# Substitutions in a minibinder against a DUF1330 protein

The target was a DUF1330 domain-containing protein from Gammaproteobacteria.

Target sequence: MDVLNQLYPSDSQMDRLKNSPNSGEIHLLNLFKFREQAEYADGRESTLTGREAYDLYGQPMANILKKYGAEVVFYSEITGLILGQVDDLWDSFVIVKYPSRKALLEMTSSEEFKALSIHREAGLAGQLNIETKAP

Starting binder sequence: SAEEAEREALFAEADVLLARIKGLGSAAFDQYSFYKDTLRSEGAPPKELRRIVKYLRRRADRFQRRQ

In silico complex, binder last:
């Protein structure tokens, strides 16, 4: 199974969200791979590690999530595989609960999210974002 | 002026690179366009714009490698 970490959804992934926005509550599993060193899209120079730059995005995100009825449910560092194999293991993960796909779409379209995303872009080499539903 | 001409050339190159980046999807295009537009409104000098063009070029090249 090939894995391609990315920074943004493809058009088909976005279309899936947009075509069924009233999904009910969803849990998004985010699997992160951080850059070794921060690399800013606005050209600023930085001495931060990728993880340190990502934290500049992640810390204020708690307040933004609340505005859209969302919250972090669980977050942890990935330290190894008990079972299975991948070519390159992710560094950490977070599970974020959203009341619907619509809430996710509205949050990621907001200017305050876009303004913070410079730090996300600087810190992440890439990620998976996996939609799940609680039973 | 020469500085103004360089700024406009760098923004034009950024627009070409953004068109290539759009292959990552409209979400990527929208976000990088937001960064570029912010730099234009803030009057970013050529030094900063050269760094961004370099960044966008790397992003566009990585997308092509995946094709």
């Amino acid at each position: 199974m090939d894995v391609l970490n990315q920074l943004y959804p493809s058009d088909s992934q976005m279309d899936r969200l947009k075509n069924s926005p009233n999904s009910g509550e969803i849990h998004l599993l985010n699997l992160f791979k951080f850059r070794e060193q921060a690399e800013y899209a606005d050209g600023r120079e930085s001495t931060l590690t990728g993880r340190e730059a990502y934290d500049l995005y992640g810390q204020p995100m708690a307040n933004i999530l609340k505005k859209y009825g969302a919250e972090v449910v669980f977050y942890s560092e990935i330290t190894g595989l008990i079972l299975g194999q991948v070519d390159d293991l992710w560094d950490s993960f977070v599970i974020v609960k959203y009341p619907s796909r619509k809430a996710l779409l509205e949050m990621t379209s907001s200017e305050e999210f876009k303004a913070l995303s410079i730090h996300r872009e600087a810190g992440l080499a890439g990620q998976l974002n996996i939609e799940t539903k609680a039973p | 002026s020469a500085e103004e001409a360089e700024r406009e050339a760098l923004f034009a190159e950024a627009d070409v690179l953004l068109a290539r980046i759009k292959g990552l999807g409209s979400a990527a295009f929208d976000q990088y366009s937001f960064y570029k537009d912010t730099l234009r409104s803030e009057g970013a000098p050529p030094k900063e714009l050269r760094r961004i063009v370099k960044y966008l070029r790397r992003r566009a090249d990585r997308f092509q490698r995946r094709q």

All structures were modeled, and every binding effect drawn from them is a prediction rather than a measurement.

## Variant 1

Binder tyrosine 55 was changed to asparagine and arginine 59 to isoleucine, both in helix 3. Their contacts were unknown, as the starting binder had no reliable placement on the target. Scoring the pair suggested poorer binding than the start. The variant could not be placed either, leaving the decline unexplained.

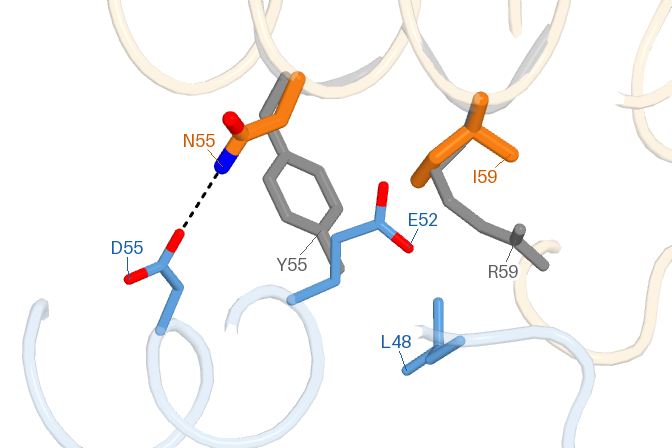
Tyrosine 55 to asparagine and arginine 59 to isoleucine (old side chains gray, new orange), with the old binder laid onto the new pose and target Leu48, Glu52 and Asp55 in blue. The close-ups each come from a single predicted structure, whose polar contacts are dashed; the text follows the consensus of the predictions, so the two can differ.

## Variant 2

Binder arginine 58, in helix 3 and without assignable contacts, became histidine. Affinity was estimated to be close to that of the parent sequence, the best design so far, which was retained. His58 made no consistent contact with the target.

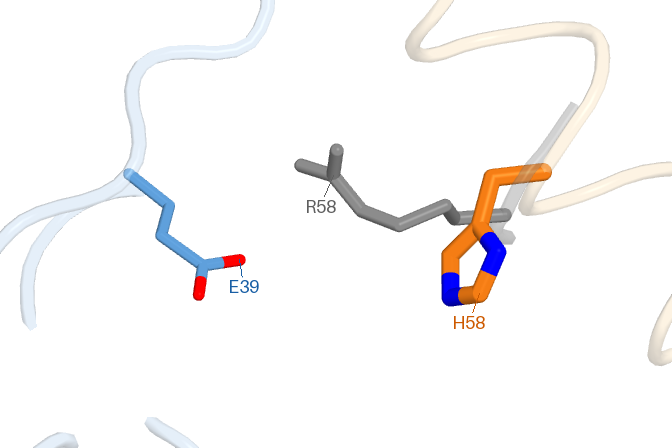
Arginine 58 to histidine, with target Glu39.

## Variant 3

Binder tyrosine 55, its partners still undefined, was changed to isoleucine. Under this substitution, predicted affinity moved downward. The binding geometry remained too uncertain to supply a reason.

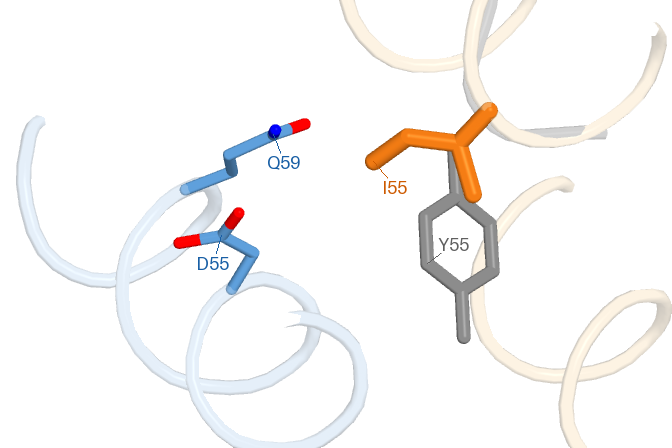
Tyrosine 55 to isoleucine, with target Asp55 and Gln59 and the old binder laid onto the new pose.

## Variant 4

Binder arginine 51, another helix 3 residue with unknown contacts, became methionine. The variant was expected to bind less strongly than the parent sequence. No dependable model of the complex emerged to show why.

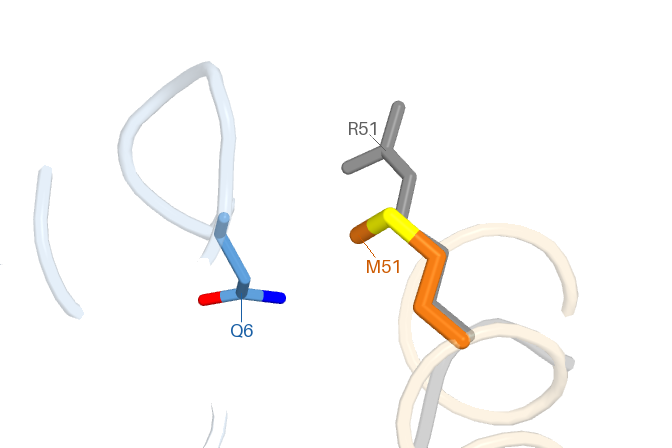
Arginine 51 to methionine, with target Gln6 and the old binder laid onto the new pose.

## Variant 5

In helix 2, binder alanine 28, whose partners were unresolved, became valine. Scoring suggested essentially unchanged binding, and valine was not kept. The binder's position on the target stayed uncertain.

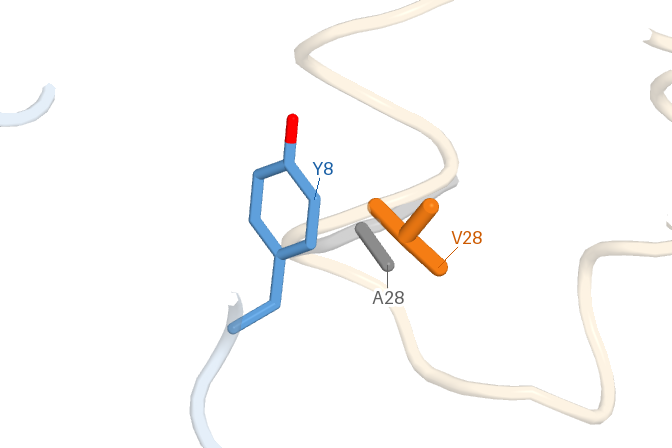
Alanine 28 to valine, with target Tyr8.

## Variant 6

Binder glycine 25, in the loop before helix 2 and with no established contacts, became asparagine. Affinity was estimated to be far higher, and this variant became the parent sequence. The binder now had a defined pose, with Asn25 hydrogen bonded to the backbone of target Pro9. The amide probably anchored the loop, and replacing a flexible glycine may also have steadied it.

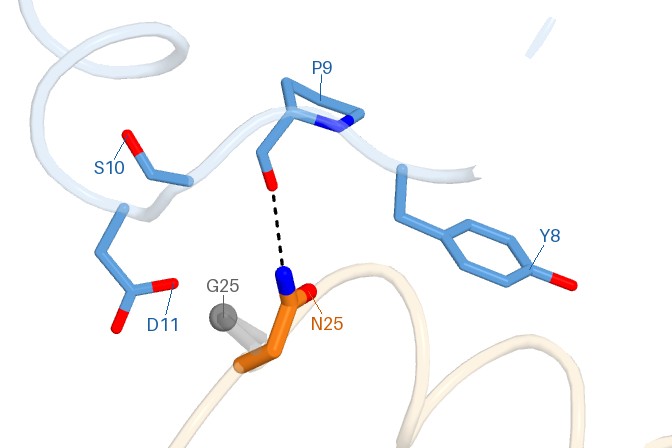
Glycine 25 to asparagine, with target Tyr8, Pro9, Ser10 and Asp11.

## Variant 7

Binder phenylalanine 34, which packed from helix 2 against target Glu111, Lys114 and Ala115, became aspartate. Predicted affinity moved sharply downward. The binder lost its defined placement, plausibly because aspartate removed a broad nonpolar surface and brought negative charge near target Glu111.

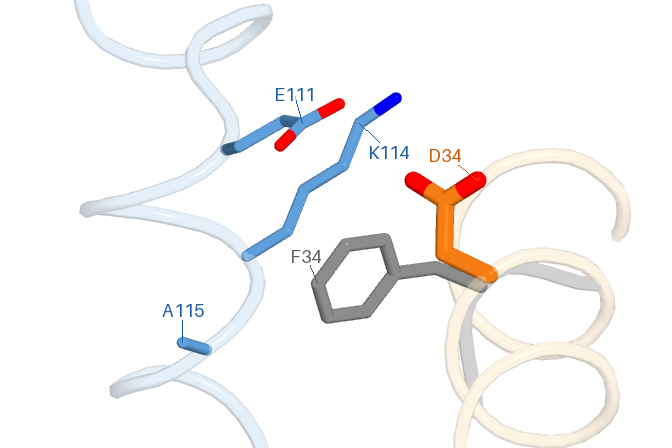
Phenylalanine 34 to aspartate, laid onto the earlier pose, with target Glu111, Lys114 and Ala115.

## Variant 8

Binder tyrosine 55 was changed to arginine. The tyrosine had rested against target Glu39, Ala41 and Glu121 and hydrogen bonded to Glu121. The variant was expected to bind much less strongly, and it could not be positioned reliably. Despite the acidic surroundings, a flexible positive side chain apparently could not replace the flat ring and its hydroxyl, which the asparagine and isoleucine variants had also lacked.

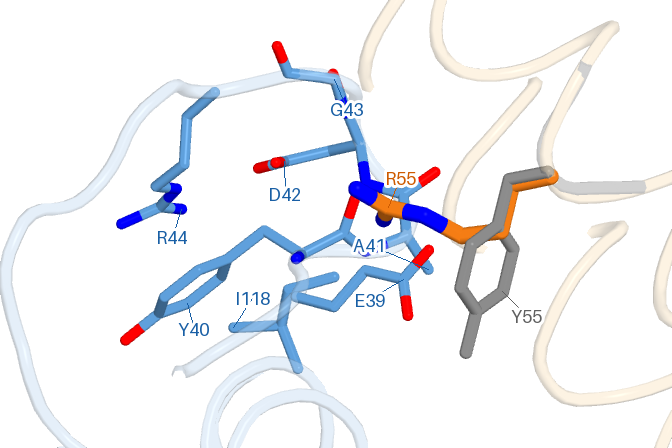
Tyrosine 55 to arginine, laid onto the earlier pose, with target Glu39 through Arg44 and Ile118.

## Variant 9

Binder alanine 28 became threonine, and glutamate 48, in helix 3, became aspartate. The alanine had packed against target Tyr8, while the glutamate grazed target Asp42. Scoring the pair suggested poorer binding. Both replacements kept those contacts, but binder Ala27 and Tyr32 no longer lay against target Tyr8. Threonine may have disturbed that packing, although the substitutions were not separated and similarly sized valine had been neutral in the starting binder.

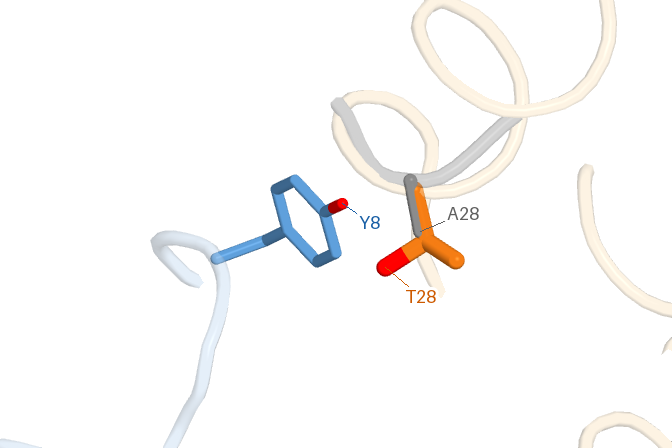
Alanine 28 to threonine, with target Tyr8.

## Variant 10

Binder tyrosine 32, in helix 2, became threonine. It had packed against target Tyr8 and Glu121 and hydrogen bonded to the latter. Affinity was estimated to be far below that of the parent sequence. No trustworthy pose remained, and threonine was probably too short to span those residues.

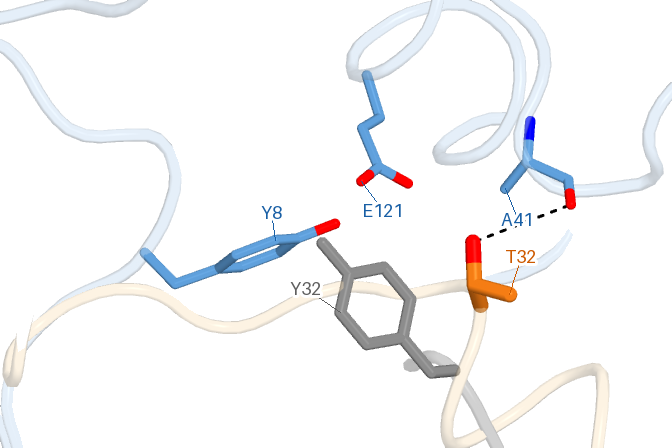
Tyrosine 32 to threonine, with target Tyr8, Ala41 and Glu121.

## Variant 11

In helix 2, binder alanine 27 became tryptophan and tyrosine 35 became isoleucine. The alanine had touched target Tyr8 and Pro9. The tyrosine had packed against target Ala41 and Ile118 and hydrogen bonded to the backbone of Ser117 and Ile118. Under these substitutions, predicted affinity moved upward, and both were carried forward.

Trp27 kept the alanine's partners and reached target Met14 and Thr108. Ile35 gave up the hydrogen bonds and sat against target Ala41, Asp42 and Ile118, while binder Tyr32 traded target Tyr8 for Ala41. Added nonpolar burial may have outweighed the lost bonds, but neither substitution could be credited alone.

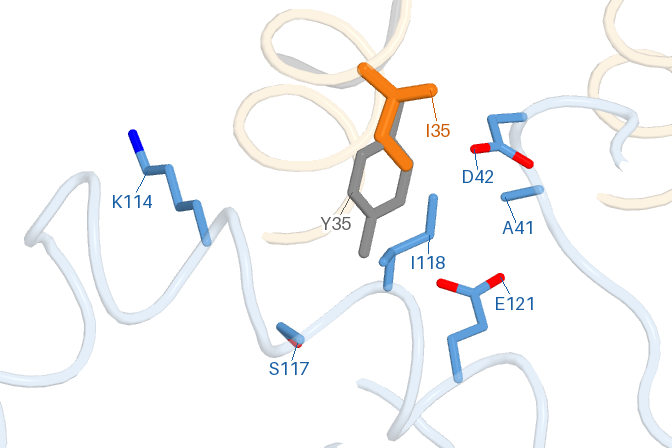
Tyrosine 35 to isoleucine, with target Ala41, Asp42, Lys114, Ser117, Ile118 and Glu121.

## Variant 12

Binder tyrosine 32, now against target Ala41 and Glu121 and hydrogen bonded to the glutamate, became tryptophan. The variant was predicted to bind far less strongly. Trp32 touched target Tyr8 and preserved the Glu121 interactions, but its neighbors shifted. Binder Gln31 lost target Tyr8 and its bond to the Lys114 backbone, binder Ile35 lost target Ala41, and binder Arg59 approached the like-charged target Arg35. The larger ring seemed to distort the interface, at a cost not repaid by binder Trp27 reaching target Phe113 or binder Phe63 reaching target Tyr8.

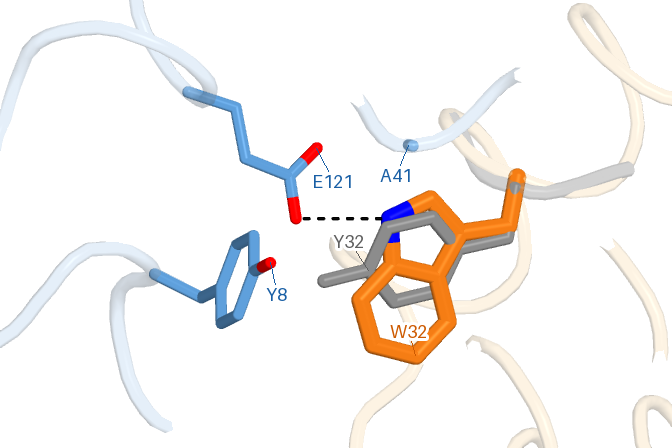
Tyrosine 32 to tryptophan, with target Tyr8, Ala41 and Glu121.

## Variant 13

Binder asparagine 25 became glutamine, and tryptophan 27 returned to alanine. The asparagine had bonded to the backbone of target Pro9, and the tryptophan had covered target Tyr8, Pro9, Met14 and Thr108. Scoring suggested poorer binding. Gln25 packed against target Tyr8 and Pro9 and hydrogen bonded to their backbone, but Ala27 reached only those same residues. Losing the tryptophan's wider coverage was a plausible cause, though a cost from glutamine could not be excluded.

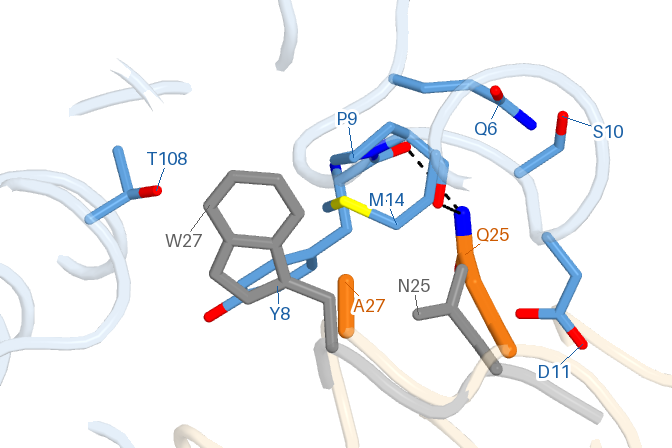
Tryptophan 27 to alanine and asparagine 25 to glutamine, with target Gln6, Tyr8 through Asp11, Met14 and Thr108.

## Variant 14

Binder glutamate 48, which only brushed target Asp42 and Gly43, became glutamine. Affinity was estimated to be higher, and the substitution entered the parent sequence. Gln48 hydrogen bonded to the backbone of target Asp42 and lay against Gly43. The neutral amide, similar in size to the carboxylate, likely supplied a hydrogen bond donor while easing repulsion from this acidic loop.

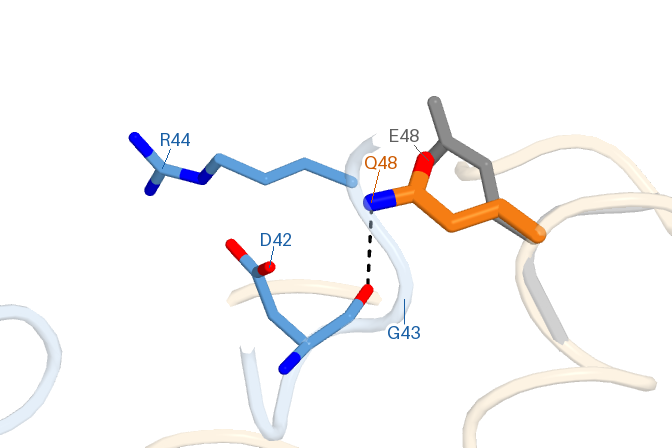
Glutamate 48 to glutamine, with target Asp42, Gly43 and Arg44.

## Variant 15

Binder arginine 51 became glycine. It had packed against target Gly43, bonded to that residue's backbone and formed a salt bridge with target Glu45. Predicted affinity hardly moved, and arginine was retained. Gly51 merely skimmed target Gly43, while binder Tyr55 gained contact with target Tyr40. The arginine's interactions may have added little net benefit here, although the contacts did not explain why methionine had fared worse earlier.

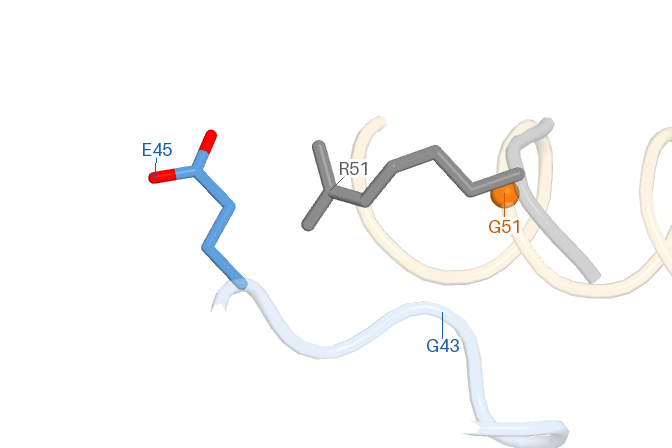
Arginine 51 to glycine, with target Gly43 and Glu45.

## Variant 16

Binder alanine 28, seated against target Tyr8, became leucine. The variant was expected to bind much less strongly. Leu28 still met target Tyr8, but binder Gln31 lost that contact. Binder Trp27 gained target Phe113, and binder Arg59 formed a salt bridge with target Glu121 while nearing the positive target Arg35. Leucine probably crowded the packing around target Tyr8, consistent with the milder results for the smaller valine and threonine in other backgrounds.

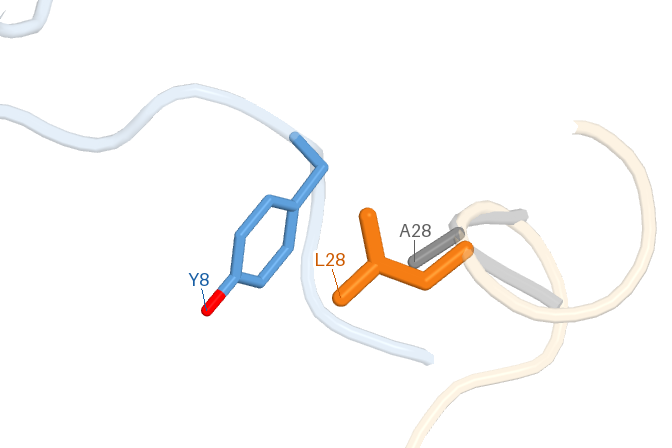
Alanine 28 to leucine, with target Tyr8.

## Variant 17

Binder isoleucine 52, in helix 3 and in marginal contact with target Ala41, became phenylalanine. Scoring suggested better binding, and the substitution was carried forward. Phe52 packed against target Asp42, while binder Tyr32 and Ile35 lost target Ala41. The longer, flat side chain may have fitted against a part of the loop that isoleucine could not reach.

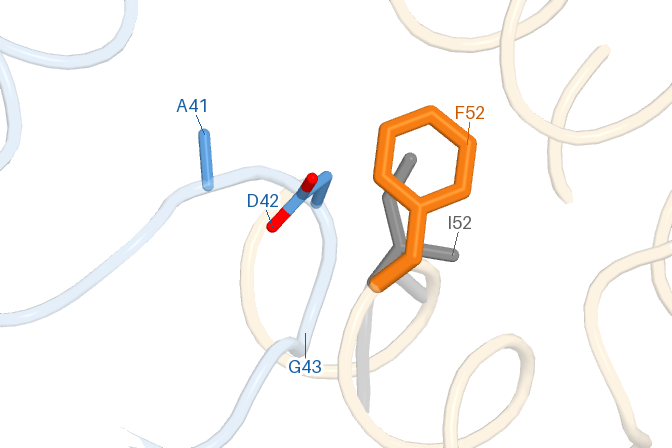
Isoleucine 52 to phenylalanine, with target Ala41, Asp42 and Gly43.

## Variant 18

Binder arginine 59, which lightly touched target Leu7, Tyr8 and Glu121, became lysine. Affinity was estimated to be close to that of the parent sequence, which was retained. Lys59 lay near the like-charged target Arg35, but exchanging positive side chains at this loosely engaged position apparently mattered little.

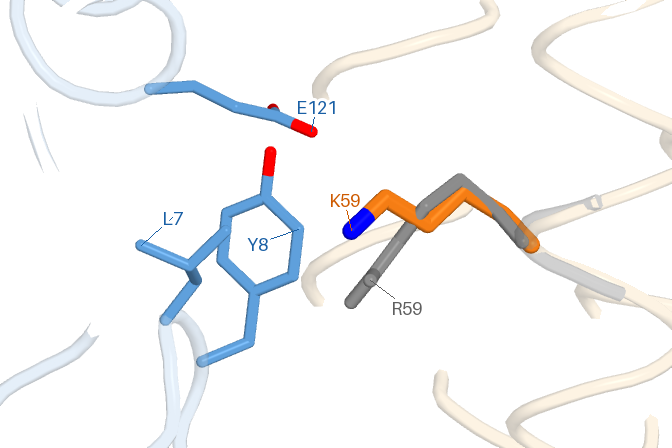
Arginine 59 to lysine, with target Leu7, Tyr8 and Glu121.

## Final design and target preferences

Variant 17 was the best design overall, with a confidently modeled interface and far better predicted binding than the start. It carried glycine 25 to asparagine, alanine 27 to tryptophan, tyrosine 35 to isoleucine, glutamate 48 to glutamine and isoleucine 52 to phenylalanine.

Final binder sequence: SAEEAEREALFAEADVLLARIKGLNSWAFDQYSFIKDTLRSEGAPPKQLRRFVKYLRRRADRFQRRQ

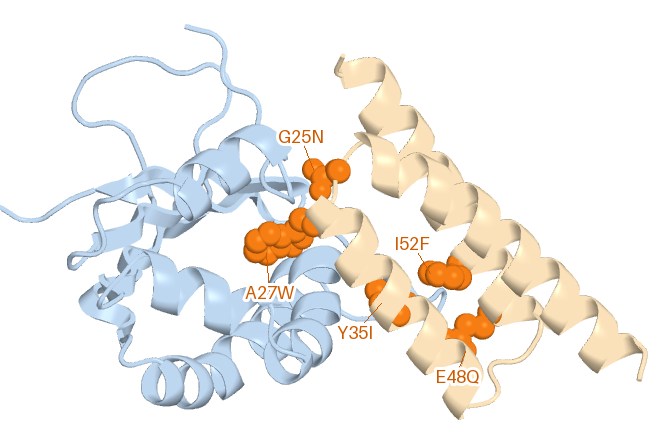
The final complex, with the target pale blue, the binder pale orange and side chains that differ from the start as orange spheres.

Near target Tyr8 and Pro9, the predictions favored asparagine at binder position 25 to bond to the backbone, and a small alanine at 28. They also favored, as a pair, a broad tryptophan at 27 reaching target Met14 and Thr108 and a nonpolar isoleucine at 35 against target Ile118. Aromatic binder residues appeared to carry much of the interface, with Tyr32 and Tyr55 bonding to target Glu121 and Phe34 covering target Glu111, Lys114 and Ala115. Beside the acidic loop around target Asp42, the models preferred a neutral amide at binder position 48 and an aromatic ring at 52.

Binder positions 51, 58 and 59 each tolerated a substitution without predicted gain. The predictions argued against extra bulk at 28 or 32, negative charge at 34 or 48, and removal of the rings at 32, 34 or 55.